# Variants of an antibody Fv against an Aeromonas DUF2314 protein

The target is a DUF2314 domain-containing protein from Aeromonas: MKPYKLTNAEEKAAAFPNTFKLPDAEARASLGPGIYAKLGFEPCIENCPTERMWVLVLNRLEGQPYLYEGILKNDPEFFPPEMLSCYDVVHFSPEHILDILRP

The starting Fv, numbered sequentially along each chain: VH: EVQLVQSGAEVKKPGASVKVSCKASGYTNTNYSIHWVRQAPGQGLEWIGYIPPIYGYTTYRRKFQGRVTMTADTSTSTVYMELSSLRSEDTAVYYCARNDTDTGALDYWGQGTLVTVSS VL: DVQVTQSPSSLSASVGDRVTITCRSSQSEDDGTLALLLSWYLHKPGKAPQLLIYEASNRASGVPDRFSGSGSGTDFTLTISSLQPEDFATYYCQQDINRQRTFGQGTKVEIK

The two are predicted to dock like this:
């Protein structure tokens, strides 16, 4: 069982349209290796706040439950190291992407 | 208006402990941790560690591991930093600062607390 | 372990001068996102530090546009395009790597 779930950024943007903006859907669906995606990590602990962190995309996953595989590139502050650490593998899809960084 | 208000100056003898408080107000968002940073006379800024607002677990700079303890009282929105086995080298101004984990930056700082360790 | 080195350690300048301060991390791995979490602070004696730049290049709220940050990898720069009287201070960069925050040693900007 994962120690977190990912925020659904599309649902959040729909709920807060005046203050919460996402990259467009085509941009979020077209990531490849070497691109960074910001995701919301919600600890599986009641009332614990969400931590937004960068994930480096490693692979695009066709025909899988998730579209992307990457590694976490931040050191979490809201997760102890045994729960979530830099370089942990993260699976996600376009609806989870809060922001994109193309280096 | 975000404010971090720290307890007043302290004078301590070597071997004692000091506990500095940092009371937060003006925000209700729990996405912020509190970091502690000090500056000894003639020195640069030195990071000590942080405490998240809800979890209560802490991360300390390695050189302070075993001497520093950070705790939180969520009912009063106050964080505490206790430094034990004080030495003259611990004479410094101690700051608390709010970290926005979205940006990784210390965006609001307390006014500082002078701790003087002398015989 | 990780060292953060600023250059120069001090400088003298006049009002109106362009000032450039560099920050270099000893981190040797490809850790670009963590390096992009680099921030810059201004500190004057008797006052709390003030955030200037976050994520290497974004100005904090209320910071004048004469301050700019840039850089990538292990090398980062703070630029003050036209130095003002209130800008004489010590400047610090800060990185968060492996759950440890490290400040540079500071750059003191003094009036010439």
């Amino acid at each position: 069982m994962k120690p977190y779930k990912l925020t659904n950024a599309e649902e959040k943007a729909a709920a807060f349209p005046n203050t919460f903006k996402l990259p467009d859907a085509e941009a979020r669906a077209s990531l490849g290796p070497g691109i960074y995606a910001k995701l919301g990590f919600e600890p599986c602990i009641e009332n614990c706040p969400t931590e937004r962190m960068w994930v480096l995309v490693l692979n695009r996953l066709e025909g899988q439950p998730y579209l992307y595989e990457g590694i976490l590139k931040n050191d979490p502050e809201f997760f102890p190291p045994e729960m979530l650490s830099c370089y942990d593998v993260v699976h996600f899809s376009p609806e989870h992407i809060l922001d994109i960084l193309r280096p | 208006e975000v404010q971090l208000v720290q307890s007043g100056a302290e004078v301590k003898k070597p071997g004692a402990s000091v506990k500095v408080s940092c009371k937060a107000s003006g925000y209700t968002n729990t996405n912020y941790s509190i970091h502690w940073v000090r500056q000894a006379p003639g020195q640069g800024l030195e990071w000590i560690g942080y405490i998240p607002p809800i979890y209560g677990y802490t991360t300390y700079r390695r050189k302070f591991q075993g001497r520093v303890t950070m705790t939180a009282d969520t009912s009063t929105s106050t964080v505490y930093m206790e430094l034990s086995s004080l030495r003259s080298e611990d004479t410094a101004v101690y700051y608390c600062a709010r970290n926005d984990t979205d940006t990784g930056a210390l965006d609001y700082w307390g006014q500082g607390t002078l701790v003087t360790v002398s015989s | 372990d990780v060292q953060v080195t600023q250059s120069p350690s001090s400088l003298s300048a006049s009002v109106g001068d362009r000032v450039t301060i560099t920050c270099r991390s000893s981190q040797s791995e490809d850790d670009g996102t963590l390096a992009l979490l680099l921030s810059w602070y201004l500190h004057k004696p008797g006052k709390a530090p003030q955030l200037l730049i976050y994520e290497a290049s974004n100005r904090a709220s209320g910071v004048p546009d004469r301050f700019s940050g840039s850089g990538s990898g292990t090398d980062f720069t703070l630029t003050i395009s036209s130095l003002q009287p209130e800008d004489f201070a010590t400047y610090y960069c800060q990185q968060d790597i492996n759950r440890q925050r490290t400040f540079g040693q500071g750059t003191k900007v003094e009036i010439k």

All structures and binding effects here are predicted by computation, not measured.

## 1. VH N31A + VL R99E

VH Asn31 only grazes the target. VL Arg99 rests against target Asp75, Pro76 and Pro81 and hydrogen-bonds to the backbone of Pro76, Phe79 and Leu84. The design scores below the starting Fv, which remains the template.

VL Glu99 keeps only the Asp75 contacts and places acid beside acid. Repulsion and lost bonds are likely causes, though the VH swap may contribute.

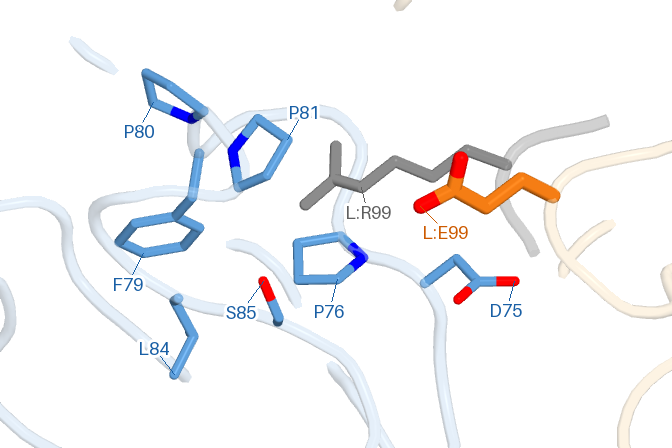
VL R99E near target Asp75 and Pro76, with the old side chain gray, the new one orange and target residues blue. Only one of the repeated predictions is pictured each time, with dashes for its possible hydrogen bonds; the discussion ignores those that don't recur across predictions.

## 2. VL R99W

VL Arg99, with its bonds to the target backbone, now changes alone. The swap is computed to be unfavorable.

Tryptophan still covers target Asp75, Pro76 and Pro81 and adds a hydrogen bond to Asp75, but loses arginine's bonds to the loop backbone. Bulk apparently cannot replace a long, positive hydrogen-bond donor.

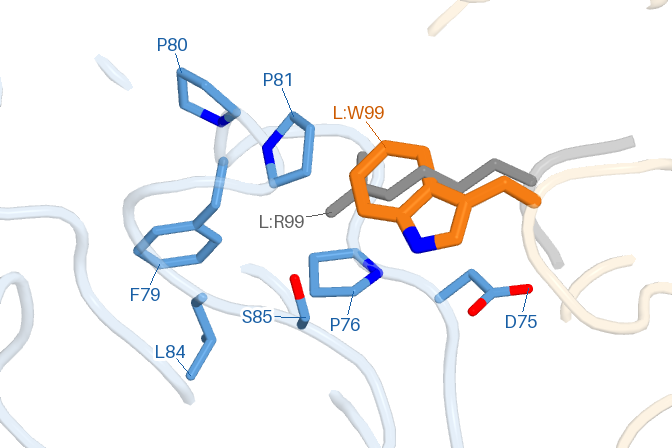
VL R99W beside target Asp75, Pro76 and Pro81.

## 3. VH H35K

VH His35 hydrogen-bonds to target Glu77. With lysine there, the design scores below the template.

Lysine forms a salt bridge with Glu77, while VH Thr101 loses its contact with that glutamate. Fit around this carboxylate may matter more than added charge.

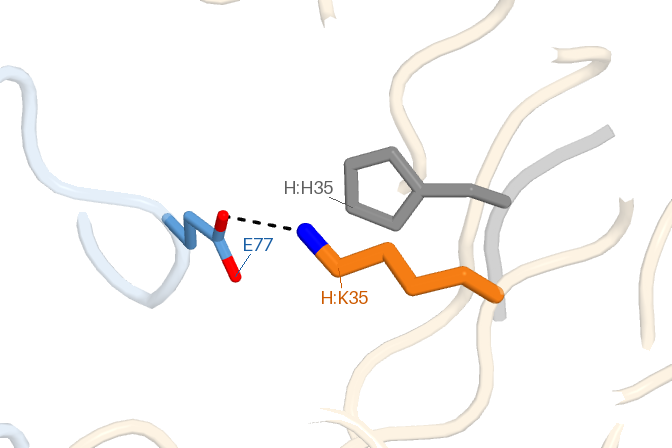
VH H35K next to target Glu77.

## 4. VH Y57T + VL L36N

VH Tyr57 lies along target Glu77 to Pro80, bonding to their backbone, and VL Leu36 touches target Leu101. The pair is computed to be favorable and becomes the template.

Both new residues make little or no contact. Elsewhere, VH Asn31 and Pro53 settle against target Pro49, and VH Ile54 reaches target Asn47. Removing the tyrosine may let the VH loops sit better, but other contacts vanish too, and neither swap is tested alone.

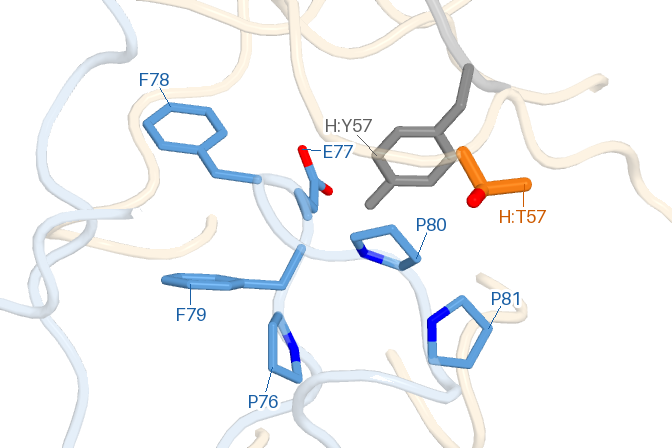
VH Y57T alongside target Pro76 to Pro81.

## 5. VH T30I + VL L34V

VH Thr30 brushes target Pro49, while VL Leu34 sits against target Tyr36 and Leu101. This design scores below the template.

VH Ile30 finds no lasting contact, and VL Val34 reaches only Tyr36. Poorer coverage of that hydrophobic patch by the shorter side chain could be part of the cost.

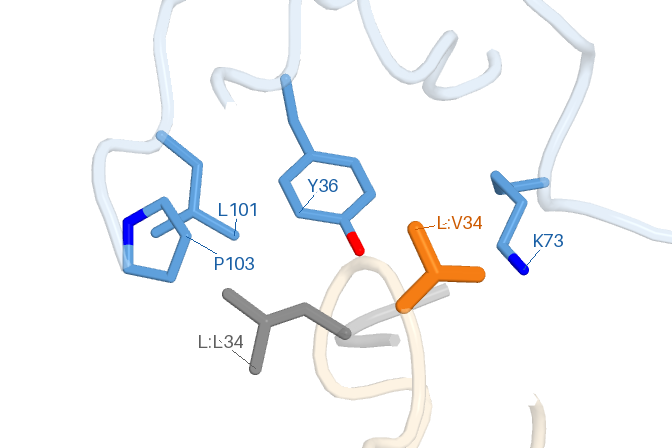
VL L34V near target Tyr36 and Leu101.

## 6. VH S33M + VL N98H

VH Ser33 hydrogen-bonds to target Glu77, and the backbone of VL Asn98 bonds to target Asp75. Together the swaps are computed to be strongly unfavorable.

VL His98 still bonds to Asp75, but VH Met33 offers target Glu77 and Phe78 only nonpolar contact. The Fv shifts, and VH His35 also loses its Glu77 bond. Methionine plausibly crowds a polar pocket, although its effect is not isolated.

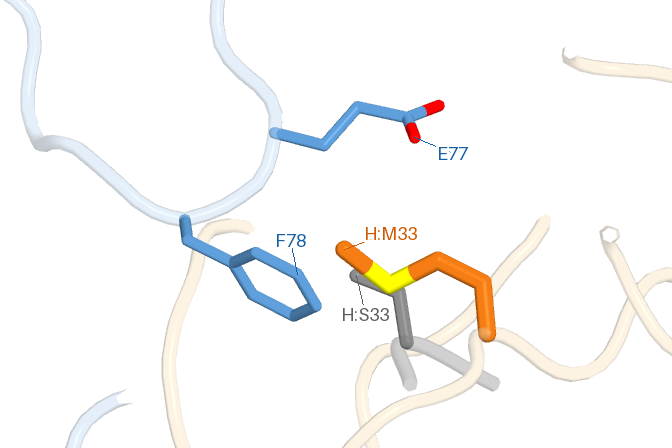
VH S33M beside target Glu77 and Phe78.

## 7. VH L106F

VH Leu106, in CDR-H3, has no stable contact with the target. Phenylalanine scores above the template and is carried forward.

The new ring has no stable target contact either, so contacts do not explain the gain. Better packing within the Fv is one possibility.

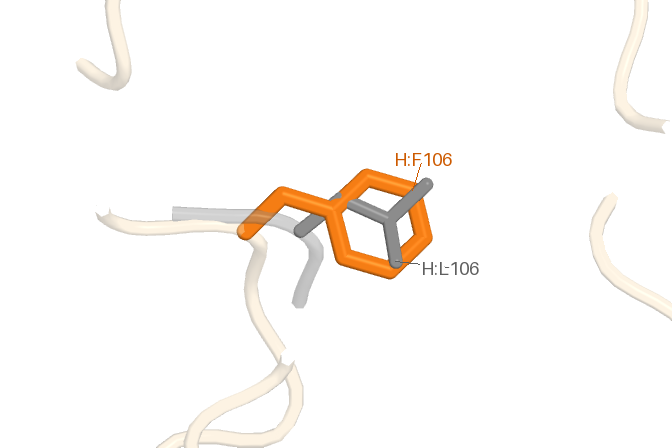
VH L106F, with no target residue close enough to show.

## 8. VH Y50P + VH P52D

In CDR-H2, Tyr50 leans on target Glu77, which Pro52 only skims. The result scores far below the template.

No reliable binding arrangement emerges, so there are no new contacts to interpret. Proline may distort the strand entering the loop, and aspartate could repel Glu77.

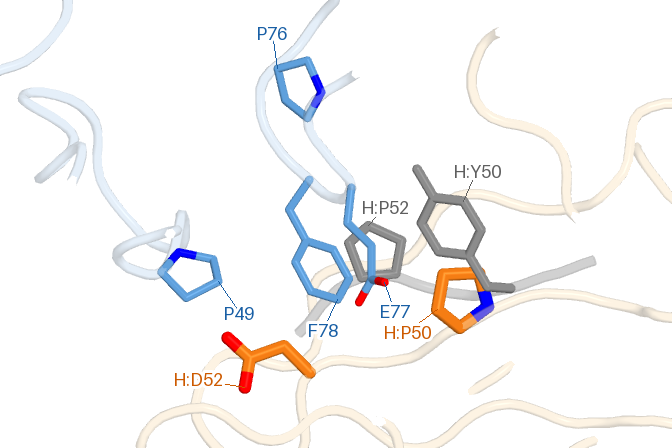
VH Y50P + VH P52D near target Glu77 and Phe78.

## 9. VH Y50P + VH T57Y

VH Tyr50 flanks target Glu77, and VH Thr57, which returns to its starting residue, lightly touches target Glu77, Pro80 and Pro81. This combination is computed to be highly unfavorable.

VH Tyr57 meets both target prolines, but VH Pro50 hardly reaches Glu77, and VH Tyr55 loses target Pro43 and Phe79. Y50P, shared with the previous design, is the likelier culprit.

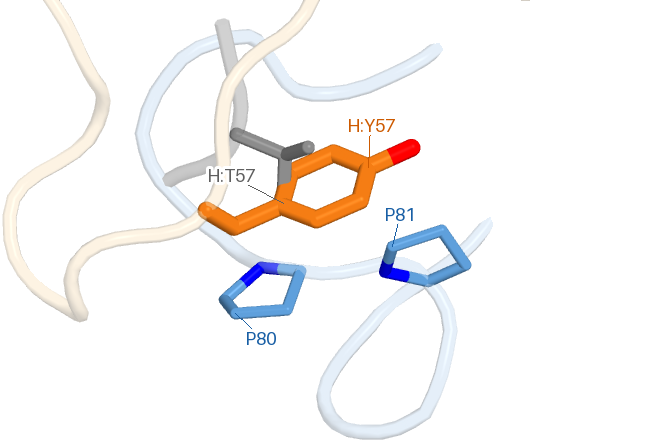
VH T57Y next to target Pro80 and Pro81.

## 10. VH S33T + VH Y50R

Both positions face target Glu77, Ser33 with a hydrogen bond and Tyr50 through packing. Changing them together scores below the template.

Threonine keeps the bond and arginine adds a salt bridge to Glu77. However, VH Pro53 loses target Phe78, and VH Tyr55 loses target Pro43 and Phe79. The charge pair seems not to repay the lost hydrophobic contact.

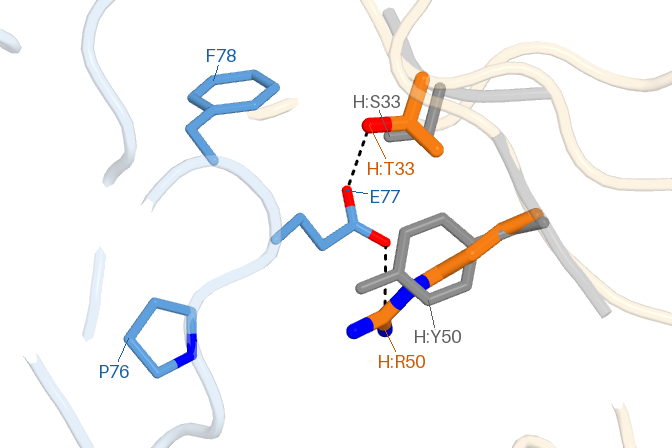
VH S33T + VH Y50R around target Glu77 and Phe78.

## 11. VH I54Q

VH Ile54 rests on target Cys48. Glutamine here is computed to be unfavorable.

It makes no persistent contact, and VH Tyr55 trades target Pro43 for Cys48. A nonpolar side chain probably suits this target loop better than a flexible amide.

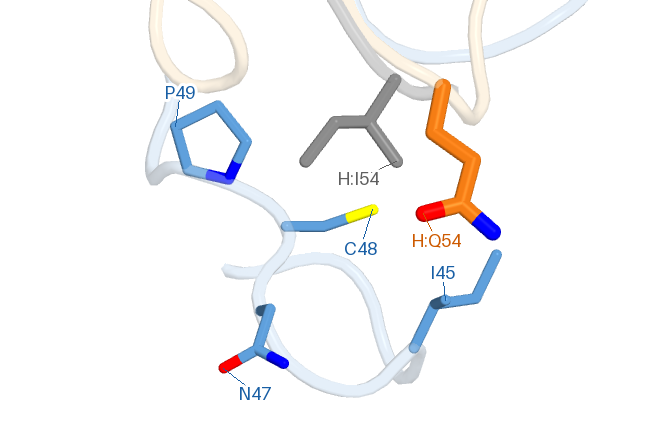
VH I54Q near target Asn47, Cys48 and Pro49.

## 12. VH Y55F + VH N99G

VH Tyr55 nestles among target Pro43, Ile45, Phe79 and Pro80, and VH Asn99 hydrogen-bonds to target Glu77. The design scores far below the template.

VH Phe55 touches target Ile45 and Cys48, while glycine has no side chain to offer Glu77. VH His35 also releases Glu77, and VH Asp102 loses its backbone bond to target Lys38. Damage to the polar network is a likely cause, but either swap could contribute.

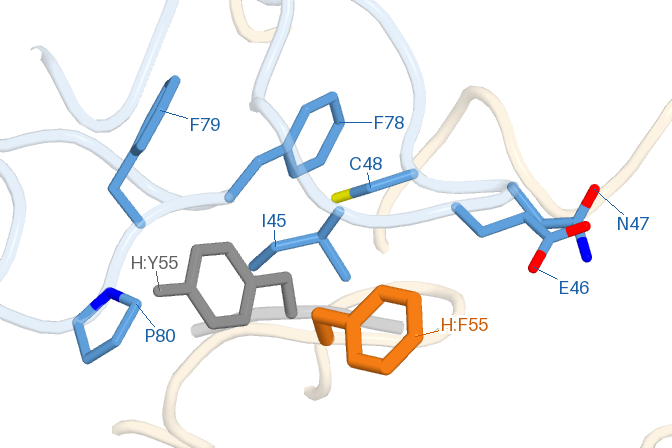
VH Y55F among target Ile45, Cys48, Phe79 and Pro80.

## 13. VH N99Q

VH Asn99, bonded to target Glu77, grows by one methylene. The swap is computed to be strongly unfavorable.

The complex can no longer be modelled with confidence. Since the amide is retained, the position probably depends on exact reach, which also fits the glycine result.

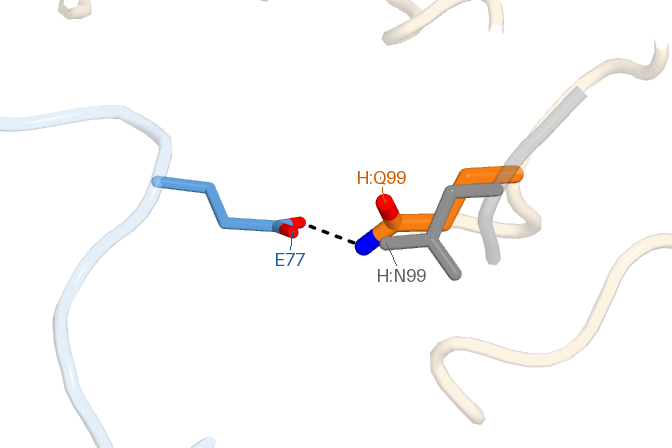
VH N99Q beside target Glu77.

## 14. VL D31P + VL N36L

In CDR-L1, Asp31 and Asn36 make only glancing contact with target Tyr87 and Leu101, respectively. The pair scores above the template and replaces it.

The restored VL Leu36 covers target Tyr36, Trp54 and Leu101, and the VL Pro31 backbone bonds to target Tyr36. Nearby, VL Glu29 engages target Lys73 and Tyr87, and VL Asp30 meets target Leu56. Proline may set the loop's shape while leucine fills the hydrophobic patch, though their shares cannot be separated.

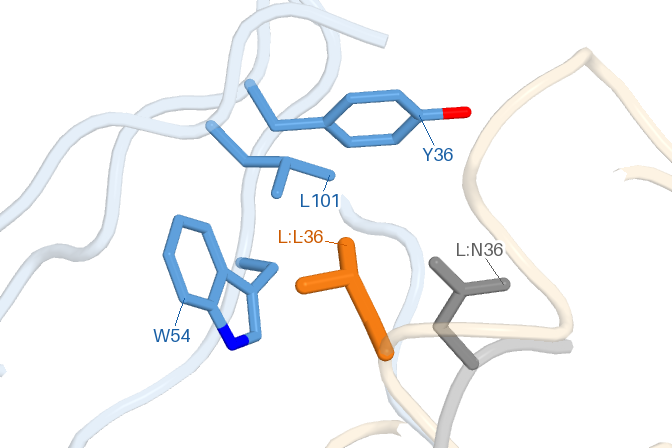
VL N36L facing target Tyr36, Trp54 and Leu101.

## 15. VH Y50K + VL T33L

VH Tyr50 lies against target Glu77, while VL Thr33 hydrogen-bonds to target Tyr36 and touches Lys73. These swaps are computed to be very unfavorable.

VH Lys50 gains a salt bridge to Glu77, but VH Pro53 loses target Pro49 and Phe78. VL Leu33 keeps the Lys73 contact without the Tyr36 bonds. Either loss could account for the result.

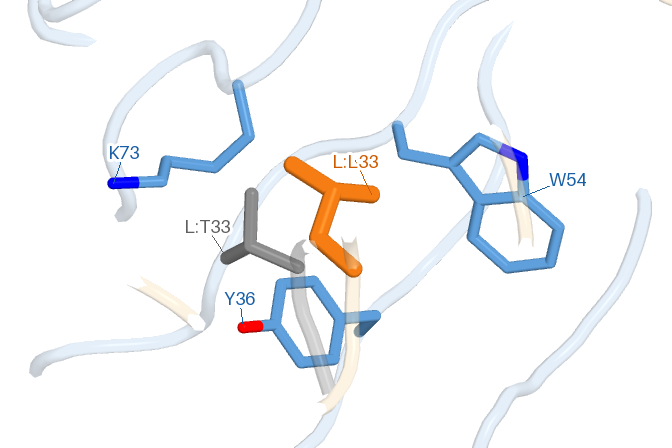
VL T33L near target Tyr36, Trp54 and Lys73.

## The best design and what the target wants

Design 14 is best overall and scores far above the start. It carries VH Y57T + VH L106F + VL D31P, with VL position 36 back at leucine.

Its sequence: VH: EVQLVQSGAEVKKPGASVKVSCKASGYTNTNYSIHWVRQAPGQGLEWIGYIPPIYGTTTYRRKFQGRVTMTADTSTSTVYMELSSLRSEDTAVYYCARNDTDTGAFDYWGQGTLVTVSS VL: DVQVTQSPSSLSASVGDRVTITCRSSQSEDPGTLALLLSWYLHKPGKAPQLLIYEASNRASGVPDRFSGSGSGTDFTLTISSLQPEDFATYYCQQDINRQRTFGQGTKVEIK

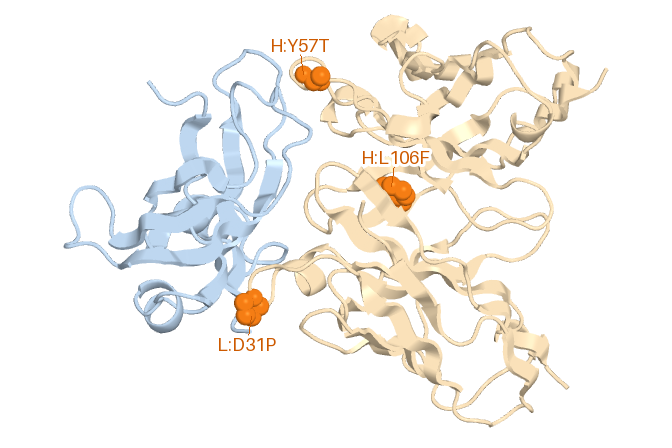
The final complex, with the target pale blue, the binder pale orange and side chains that differ from the start as orange spheres.

The predictions favor a closely fitted polar pocket around target Glu77, with hydrogen bonds from VH Ser33, His35 and Asn99, the ring of VH Tyr50 alongside, and a salt bridge from VL Arg101. The clearest evidence is for asparagine at VH 99.

Around that pocket, they favor rings and nonpolar side chains: VH Pro53 on target Pro49 and Phe78, VH Tyr55 near target Ile45 and Phe79, and VL Leu36 on target Tyr36, Trp54 and Leu101. Isoleucine is preferred to glutamine at VH 54, and phenylalanine to leucine at VH 106.

In the final model, VH Asp102 pairs with target Lys38 and Arg52, VL Glu55 with target Lys38, and VL Glu29 and Asp30 with target Lys73. VL Pro31 and Thr33 hydrogen-bond to target Tyr36, and VL Arg99 sits on target Asp75.

The predictions argue against enlarging the pocket's donors or adding lysine or arginine just to pair with target Glu77. They also disfavor designs with proline at VH 50 or glutamate at VL 99, though those swaps appear only alongside others.